# Engineering a nanobody against a Nitrobacteraceae transcriptional regulator

The target is a transcriptional regulator from Nitrobacteraceae: MVMDGKKPNIIERAIELAGGSEAALARATGLSQPLIHKAKNSGRAGPRLALAIHHFSNGKIPASEIRPDLWRRPQDVPPPAKQPEVAA

The starting nanobody, numbered sequentially rather than by an antibody scheme: EVQLVESGGGLVQPGGSLRLSCTASGMTISDKTVGWYRQAPGNQRELAATILPAGGPNYADSVKGRFTISRDKNTVYLQMNSLKPEDTAVYYCHLVYFNSGGGIERYWGQGTQVTVSS

Backbone model:
Amino acid sequence: MVMDGKKPNIIERAIELAGGSEAALARATGLSQPLIHKAKNSGRAGPRLALAIHHFSNGKIPASEIRPDLWRRPQDVPPPAKQPEVAA
Amino acid sequence: EVQLVESGGGLVQPGGSLRLSCTASGMTISDKTVGWYRQAPGNQRELAATILPAGGPNYADSVKGRFTISRDKNTVYLQMNSLKPEDTAVYYCHLVYFNSGGGIERYWGQGTQVTVSS
């Protein structure tokens, strides 16, 4: 459910996909709730949060949409350490 | 249209086990967020367990070590062991994903009662 009178930012979309609360996103990303809260309010994320969102969402919320200054395309986002890498 | 069909609830003694199932009709859920929420009388609905599109499952602290969430192609399961009276609640299956237009789709099951009592 989108919030009334306000378009959800990309961090709010990540919160919904993770389970609907800042605590859920914190658990999904391994990052602190205060950091999640700040990101929710600003609609922006640092590189670590952007990567974590990309990875837990399996690219459905790509880091390239969160930080287009760092990754131009979804395929430019590095894989998580324990998942298969794309060769090229 | 997605429908979620839950089963497996019932009455069990403390220390017992139950296995909940939730089948998503006409949809593969292996790449989506699925999970279980519960609501005891007089309380808000709370997360019990979820599986995300990628990464491991997540549990509420109150159920860690006792509940195990898993899924196959179109069904999500909740294995509940060492049940306590405090686990008494209606358990709801939950599905969240982005549709092709980027909108969020959310679906809830109708709920299945779990009662843990002597």

All structures and binding outcomes here are computed predictions, and none comes from an experiment.

## The three binding loops

The first mutant of the nanobody has glutamine in place of Asp31 in CDR1 and serine in place of Asn58 in CDR2. Predicted affinity falls. Neither this mutant nor the starting nanobody can be placed reliably on the target, so contacts cannot explain the loss. The starting sequence remains the working design, on which the next mutant is built.

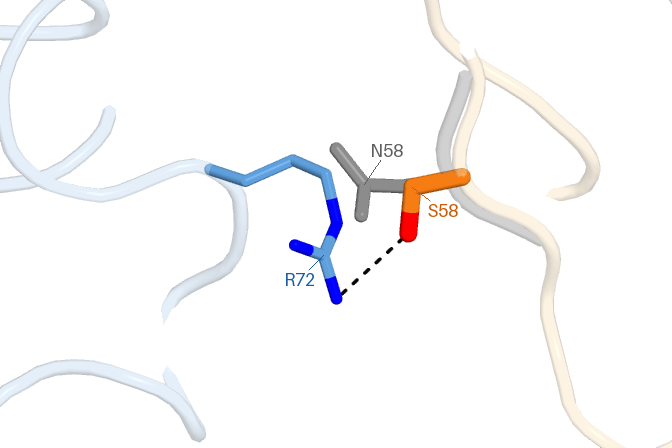
Serine (orange) in place of Asn58 (gray) is shown with target Arg72 (blue), the earlier binder overlaid on the new pose. Throughout, dashed lines are the polar contacts of just the one model drawn; only those that persist from model to model count as bonds in the text.

Next come asparagine in place of Ala54 in CDR2 and, in CDR3, arginine in place of Val96 and tyrosine in place of Phe98. The result is a predicted loss. All three add bulk and polarity, but where they meet the target is uncertain.

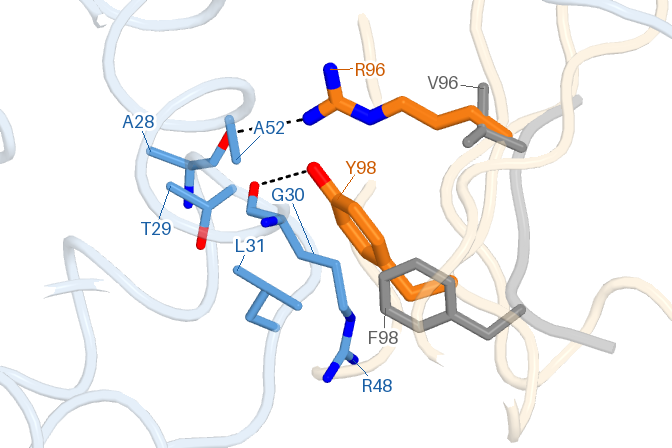
Tyr98 and Arg96 appear with target Ala28, Leu31 and Arg48, the earlier binder overlaid on the new pose.

Phenylalanine in place of Leu52 and glycine in place of Pro53, both in CDR2, together with leucine in place of Phe98, are predicted to diminish binding. Glycine may loosen a loop that proline restrains, though no dependable structure confirms this.

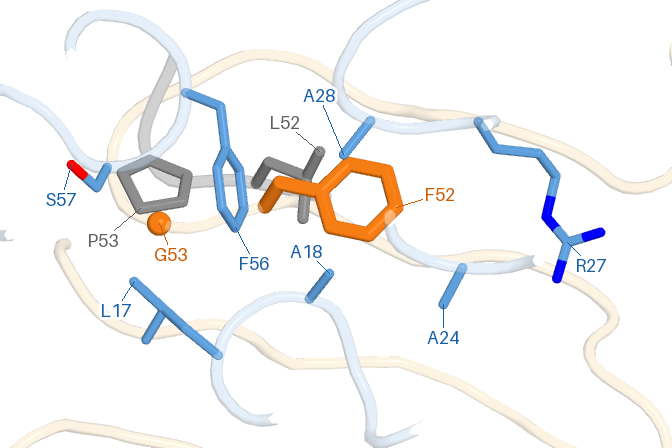
The new Phe52 and Gly53 are drawn with target Ala18, Ala28 and Phe56.

With arginine in place of Leu52, methionine in place of Pro53 and valine in place of Phe98, predicted affinity falls. The binding mode stays unresolved, and the three effects cannot be separated.

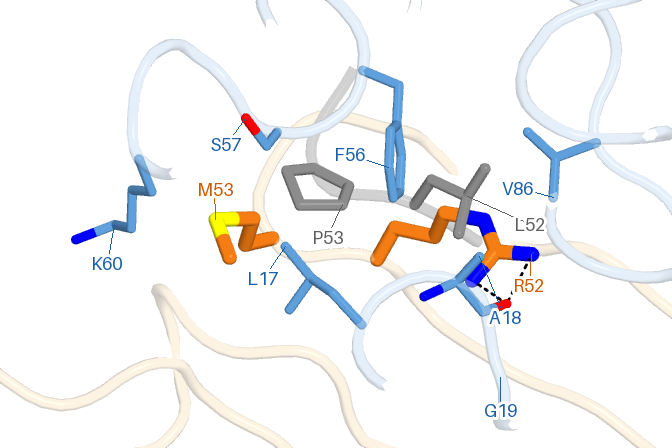
The new Arg52 and Met53 are drawn with target Leu17, Phe56 and Ser57.

Histidine in place of Asp31, with glycine in place of Arg106 in CDR3, gives a predicted loss. Two charged side chains are replaced, but the model is too uncertain to assign partners to either.

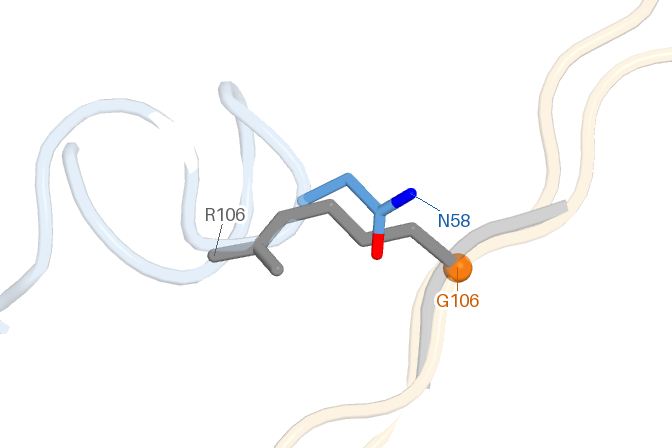
Glycine in place of Arg106 appears with target Asn58, the earlier binder overlaid on the new pose.

Valine in place of Thr33 in CDR1 and tyrosine in place of Leu52 are predicted to diminish binding. Again there is no trustworthy interface from which to read a cause.

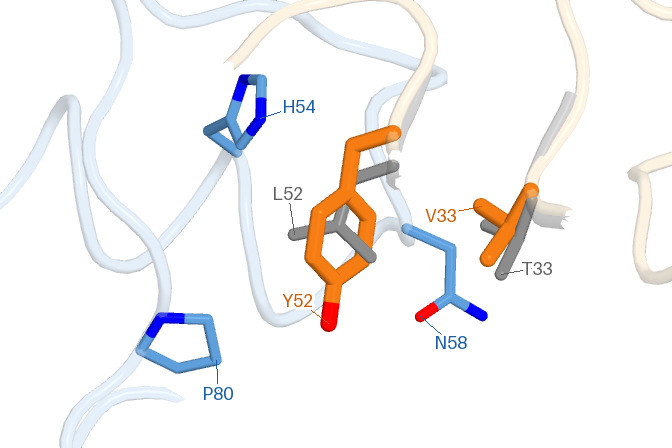
Tyr52 and Val33 appear with target His54, Asn58 and Pro80, the earlier binder overlaid on the new pose.

## Positions in CDR3 and the other loops

The next mutant has threonine in place of Ser30 in CDR1 and lysine in place of Arg106. Predicted affinity rises sharply, and this becomes the working design. The nanobody now adopts a well-defined position, with Lys106 forming a salt bridge to Glu16 on a target helix, while Thr30 makes no lasting contact. A positive side chain suits that acidic partner. However, arginine is also positive and the changes arrive together, so the gain cannot be credited to lysine alone.

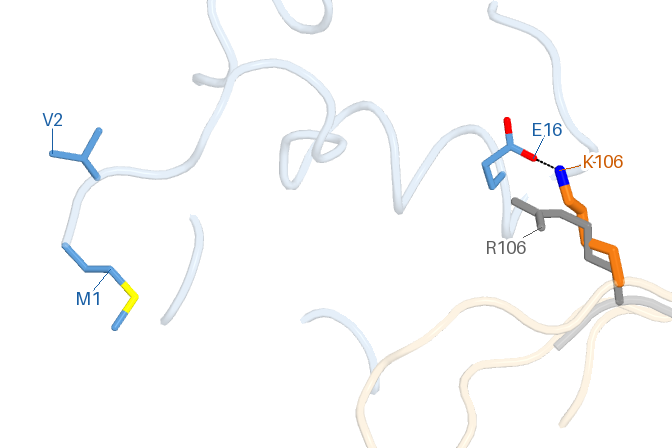
Lysine in place of Arg106 is shown with target Met1, Val2 and Glu16.

Leucine in place of Pro57 in CDR2 and leucine in place of Phe98 are predicted to boost binding, and both are kept. Position 57 has no persistent contact before or after. Phe98 rests against target Arg13, Leu17, Lys60 and Ile61, and the smaller leucine retains all but Leu17 in this model. Nearby, binder Ile104 settles against Arg13, while binder Gly102 loses its backbone hydrogen bond to that residue. CDR3 may fit better, although removing the proline could also contribute.

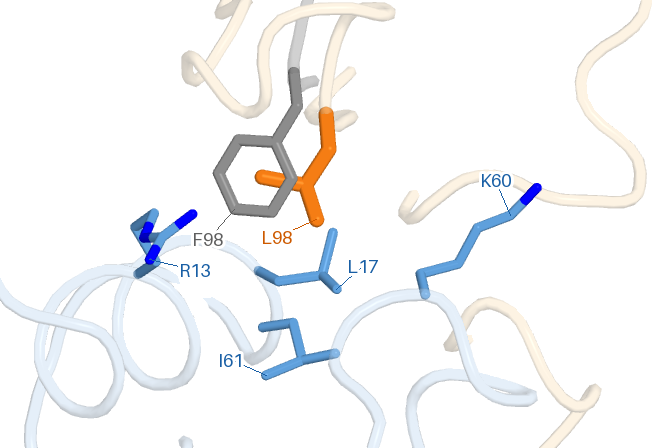
Leucine in place of Phe98 is shown with target Arg13, Leu17, Lys60 and Ile61.

Serine in place of Thr33 and leucine in place of binder Asn58 leave predicted affinity about level, and the mutant is set aside. Serine, which shares threonine's hydroxyl group, preserves the hydrogen bond to the backbone of target Leu17. Leu58 gives up hydrogen bonds to target Arg27 and the Ala24 backbone, but still lies against Arg27 and now reaches Ala28. Binder Leu98 also regains target Leu17. The added nonpolar contact may offset the lost bonds.

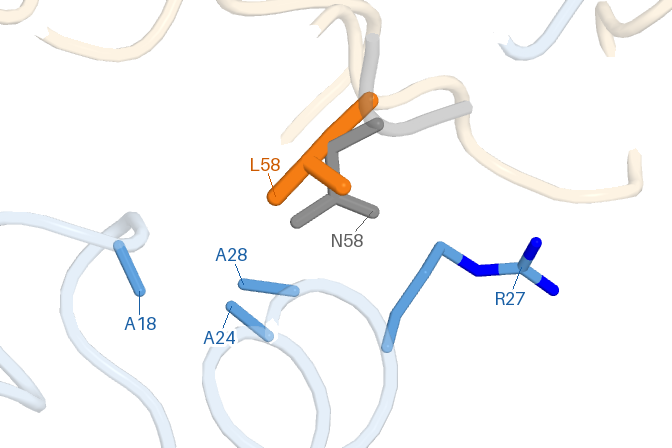
Leucine in place of binder Asn58 is shown with target Ala18, Ala24, Arg27 and Ala28.

Valine in place of Gly55 in CDR2 and proline in place of Leu98 bring a large predicted loss. The complex no longer has a reliable arrangement. Proline may distort CDR3 where leucine meets target Arg13, Lys60 and Ile61. Gly55 has no regular target partner, but a branched residue there could strain its own loop.

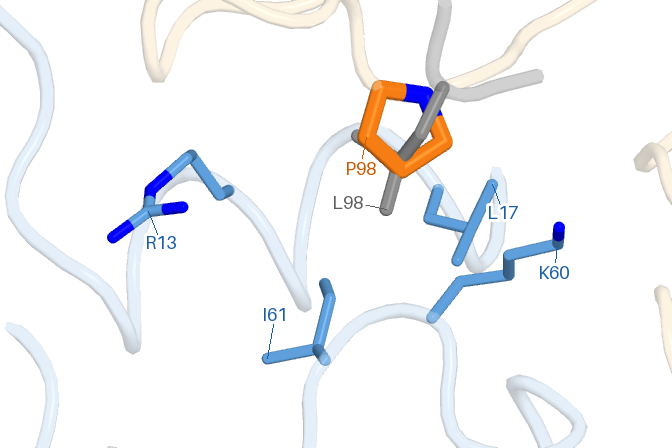
Proline in place of Leu98 is shown with target Arg13, Leu17, Lys60 and Ile61.

## Around target Leu17

With serine in place of Thr28 and serine in place of Thr33 in CDR1, plus phenylalanine in place of Tyr97 in CDR3, predicted affinity rises. All three enter the working design. Their own contacts do not explain the gain: position 28 still has no stable partner, 33 still bonds to the backbone of target Leu17, and 97 still only grazes that leucine.

The differences lie elsewhere. Binder Asp31 trades a salt bridge with target Lys60 for a hydrogen bond to target Asn58. The binder's own Asn58 loses its packing against target Arg27 but gains a hydrogen bond to the target's Ala18 backbone, and the backbone of binder Tyr59 now bonds to Arg27. A small shift of the whole interface may be responsible.

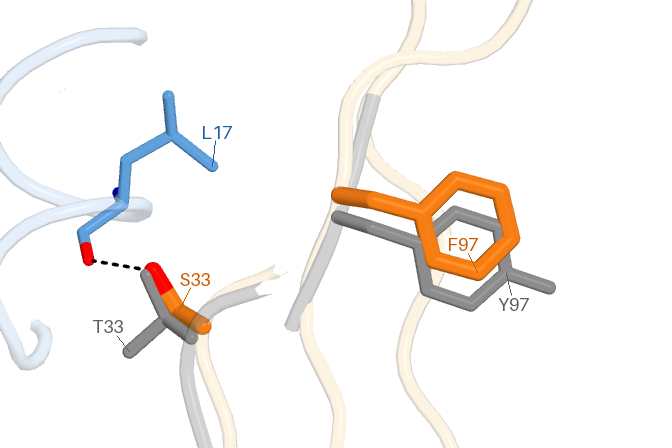
The new Ser33 and Phe97 are drawn with target Leu17.

## CDR2 between target Arg27 and Phe56

Lysine in place of Ala54 and lysine in place of Tyr59 in CDR2, with glutamate in place of Gly101 in CDR3, are predicted to diminish binding. Like alanine, Lys54 forms a backbone-to-backbone hydrogen bond with target Phe56 and lies against target Phe56 and Asn58. Position 59 keeps its backbone bond to target Arg27, and 101 remains without a steady partner. These contacts reveal no cause, though the new charges gain no salt bridges to offset any cost of shedding water.

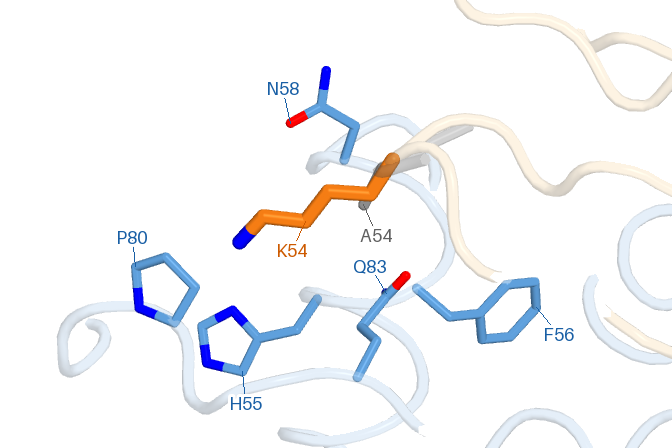
Lysine in place of Ala54 is shown with target His55, Phe56 and Asn58.

Another mutant combines glycine in place of Thr50 in CDR2, leucine in place of binder Asn58 and phenylalanine in place of Val96. Predicted affinity falls steeply, and no clear binding mode remains. In the working design, Thr50 brushes target Ala18, Asn58 bonds to target Ala18, Ala24 and Arg27, and Val96 sits against target Leu17. Leu58 is tolerated in an earlier background, so crowding by Phe96 or loosening by Gly50 is plausible, although the asparagine may matter more by now.

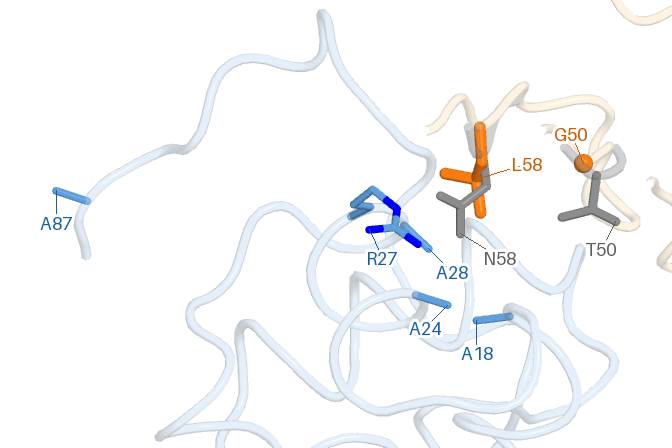
The new Leu58 and Gly50 are drawn with target Ala18, Ala24, Arg27 and Ala28.

Histidine in place of Ala54 and isoleucine in place of binder Asn58 give a predicted loss. His54 keeps the backbone bond with target Phe56, adds another hydrogen bond there, and reaches target His55 and Pro84 while leaving target Asn58. Ile58 lies against target Arg27 and Ala28 but cannot make asparagine's hydrogen bonds, and the bond from binder Tyr59 to Arg27 also disappears. The lost polar contacts may outweigh the new packing.

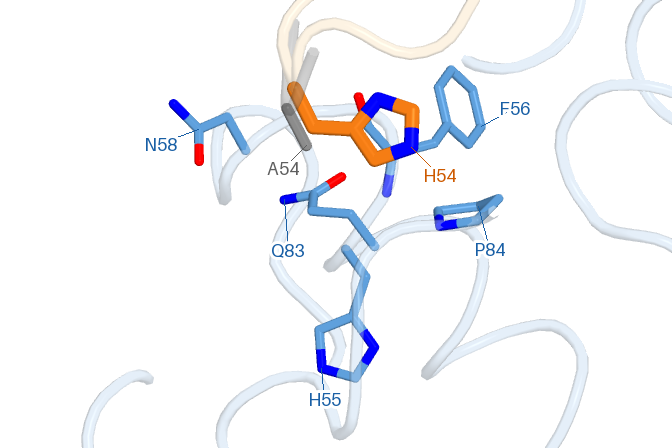
Histidine in place of Ala54 is shown with target His55, Phe56, Asn58 and Pro84.

Tyrosine in place of Pro53 and asparagine in place of Gly56 in CDR2, with histidine in place of Val96, are predicted to diminish binding greatly. The nanobody can no longer be positioned with confidence. Pro53 normally fits against target Phe56 and Ser57, and Val96 against target Leu17, so larger rings may crowd both spots. Gly56 makes no lasting contact but could matter to the shape of the loop.

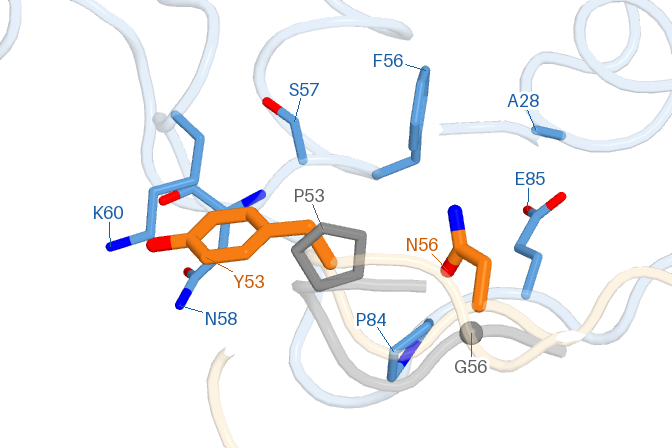
Tyr53 and Asn56 appear with target Phe56, Ser57 and Asn58, the mutant overlaid on the working design's pose.

With serine in place of Thr50, phenylalanine in place of Leu52 and phenylalanine in place of Tyr59, predicted affinity falls. Ser50 loses a marginal contact with target Ala18. Phe52 meets target Ala18, Ala28 and Phe56 just as leucine does, and Phe59 keeps the backbone bond to target Arg27. However, binder Asn58 loses its bonds to the target backbone, and binder Asp31 switches from target Asn58 back to Lys60. The larger ring at 52 may nudge CDR2 out of position.

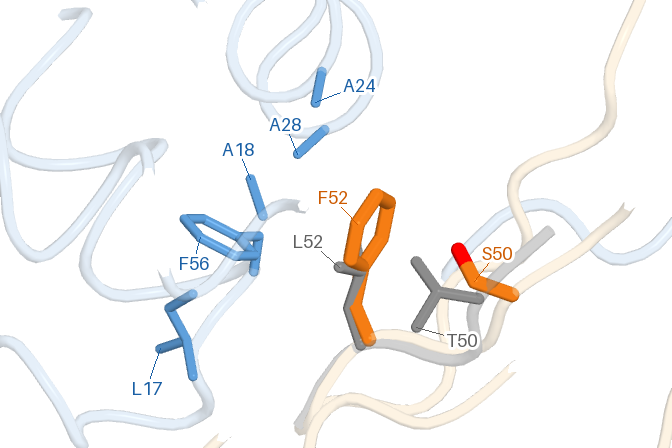
The new Phe52 and Ser50 are drawn with target Ala18, Ala24, Ala28 and Phe56.

Methionine in place of Ala54 and glutamine in place of Tyr59 produce a predicted loss. Both positions keep their contacts, and binder Asp31 even gains a salt bridge with target Lys60, so the contacts leave the result unexplained. One possibility is that flexible methionine is costly to immobilize and reaches no partner that alanine misses.

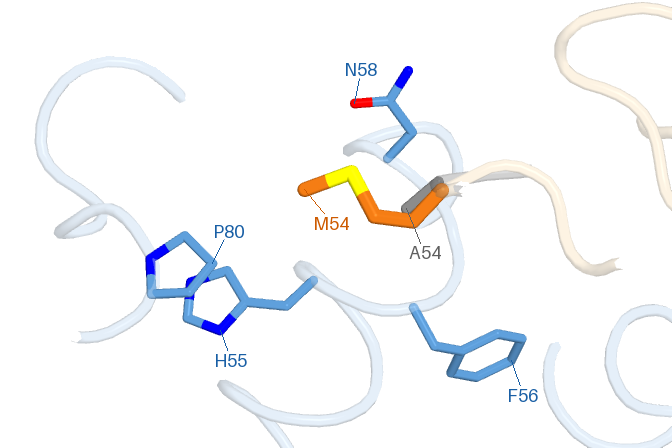
Methionine in place of Ala54 is shown with target His55, Phe56 and Asn58.

With isoleucine in place of Leu52, threonine in place of Leu57 and arginine in place of Lys106, predicted affinity falls. Ile52 holds target Ala18 and Phe56 but misses Ala28, and Thr57 loses a faint contact with target Ala87. Arg106 preserves the salt bridge to target Glu16 without lysine's close packing, while binder Ile104 gains contact with target Pro8. Since charge is conserved, a poorer fit in shape is a reasonable inference.

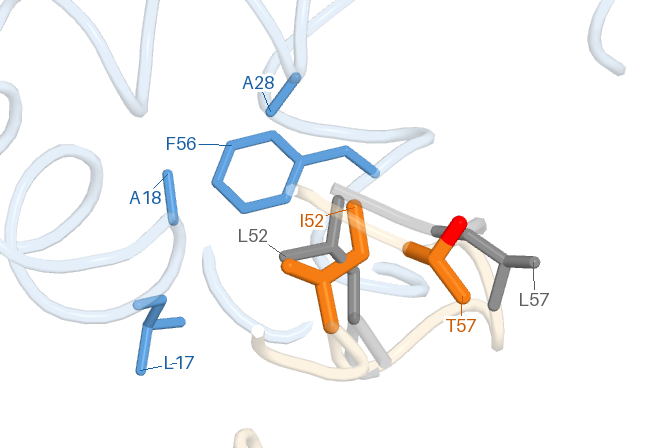
The new Ile52 and Thr57 are drawn with target Leu17, Ala18, Ala28 and Phe56.

## The whole interface

The best design overall carries Ser28, Thr30, Ser33, Leu57, Phe97, Leu98 and Lys106. Its predicted affinity is far above that of the starting nanobody, and its interface is modelled with confidence.

Final sequence: EVQLVESGGGLVQPGGSLRLSCTASGMSITDKSVGWYRQAPGNQRELAATILPAGGLNYADSVKGRFTISRDKNTVYLQMNSLKPEDTAVYYCHLVFLNSGGGIEKYWGQGTQVTVSS

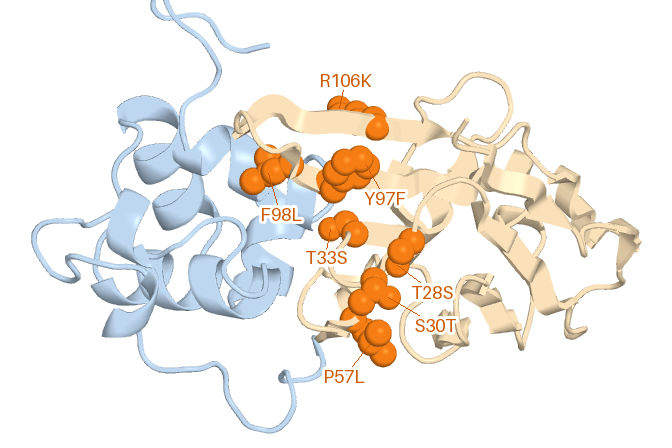
The final complex shows the target in pale blue and the binder in pale orange, with side chains that differ from the start as orange spheres.

The predictions favor a binder that covers this target's helices with modestly sized nonpolar side chains. In CDR3, Val96 and Leu98 cover target Leu17, Leu98 also reaches target Arg13 and Ile61, and Ile104 lies along target Arg13 and Glu16. Lys106 supplies a positive charge for that glutamate. In CDR2, Leu52, Pro53 and Ala54 gather around target Phe56, with Leu52 also spanning target Ala18 and Ala28.

Around these patches, the favored design offers hydrogen bonds, many to the target's backbone: a small hydroxyl residue at 33 for Leu17, framework Tyr37 for Gly19, and asparagine at 58 for Ala18 and Ala24. That asparagine and the backbone of Tyr59 hold target Arg27, while binder Asp31 engages target Asn58 and Lys60.

The predictions disfavor larger residues at binder positions 54 and 96, replacements for Leu52 or Pro53, and proline at 98. Every mutant carries several changes, so these preferences are inferred from combinations and are not established for any single residue.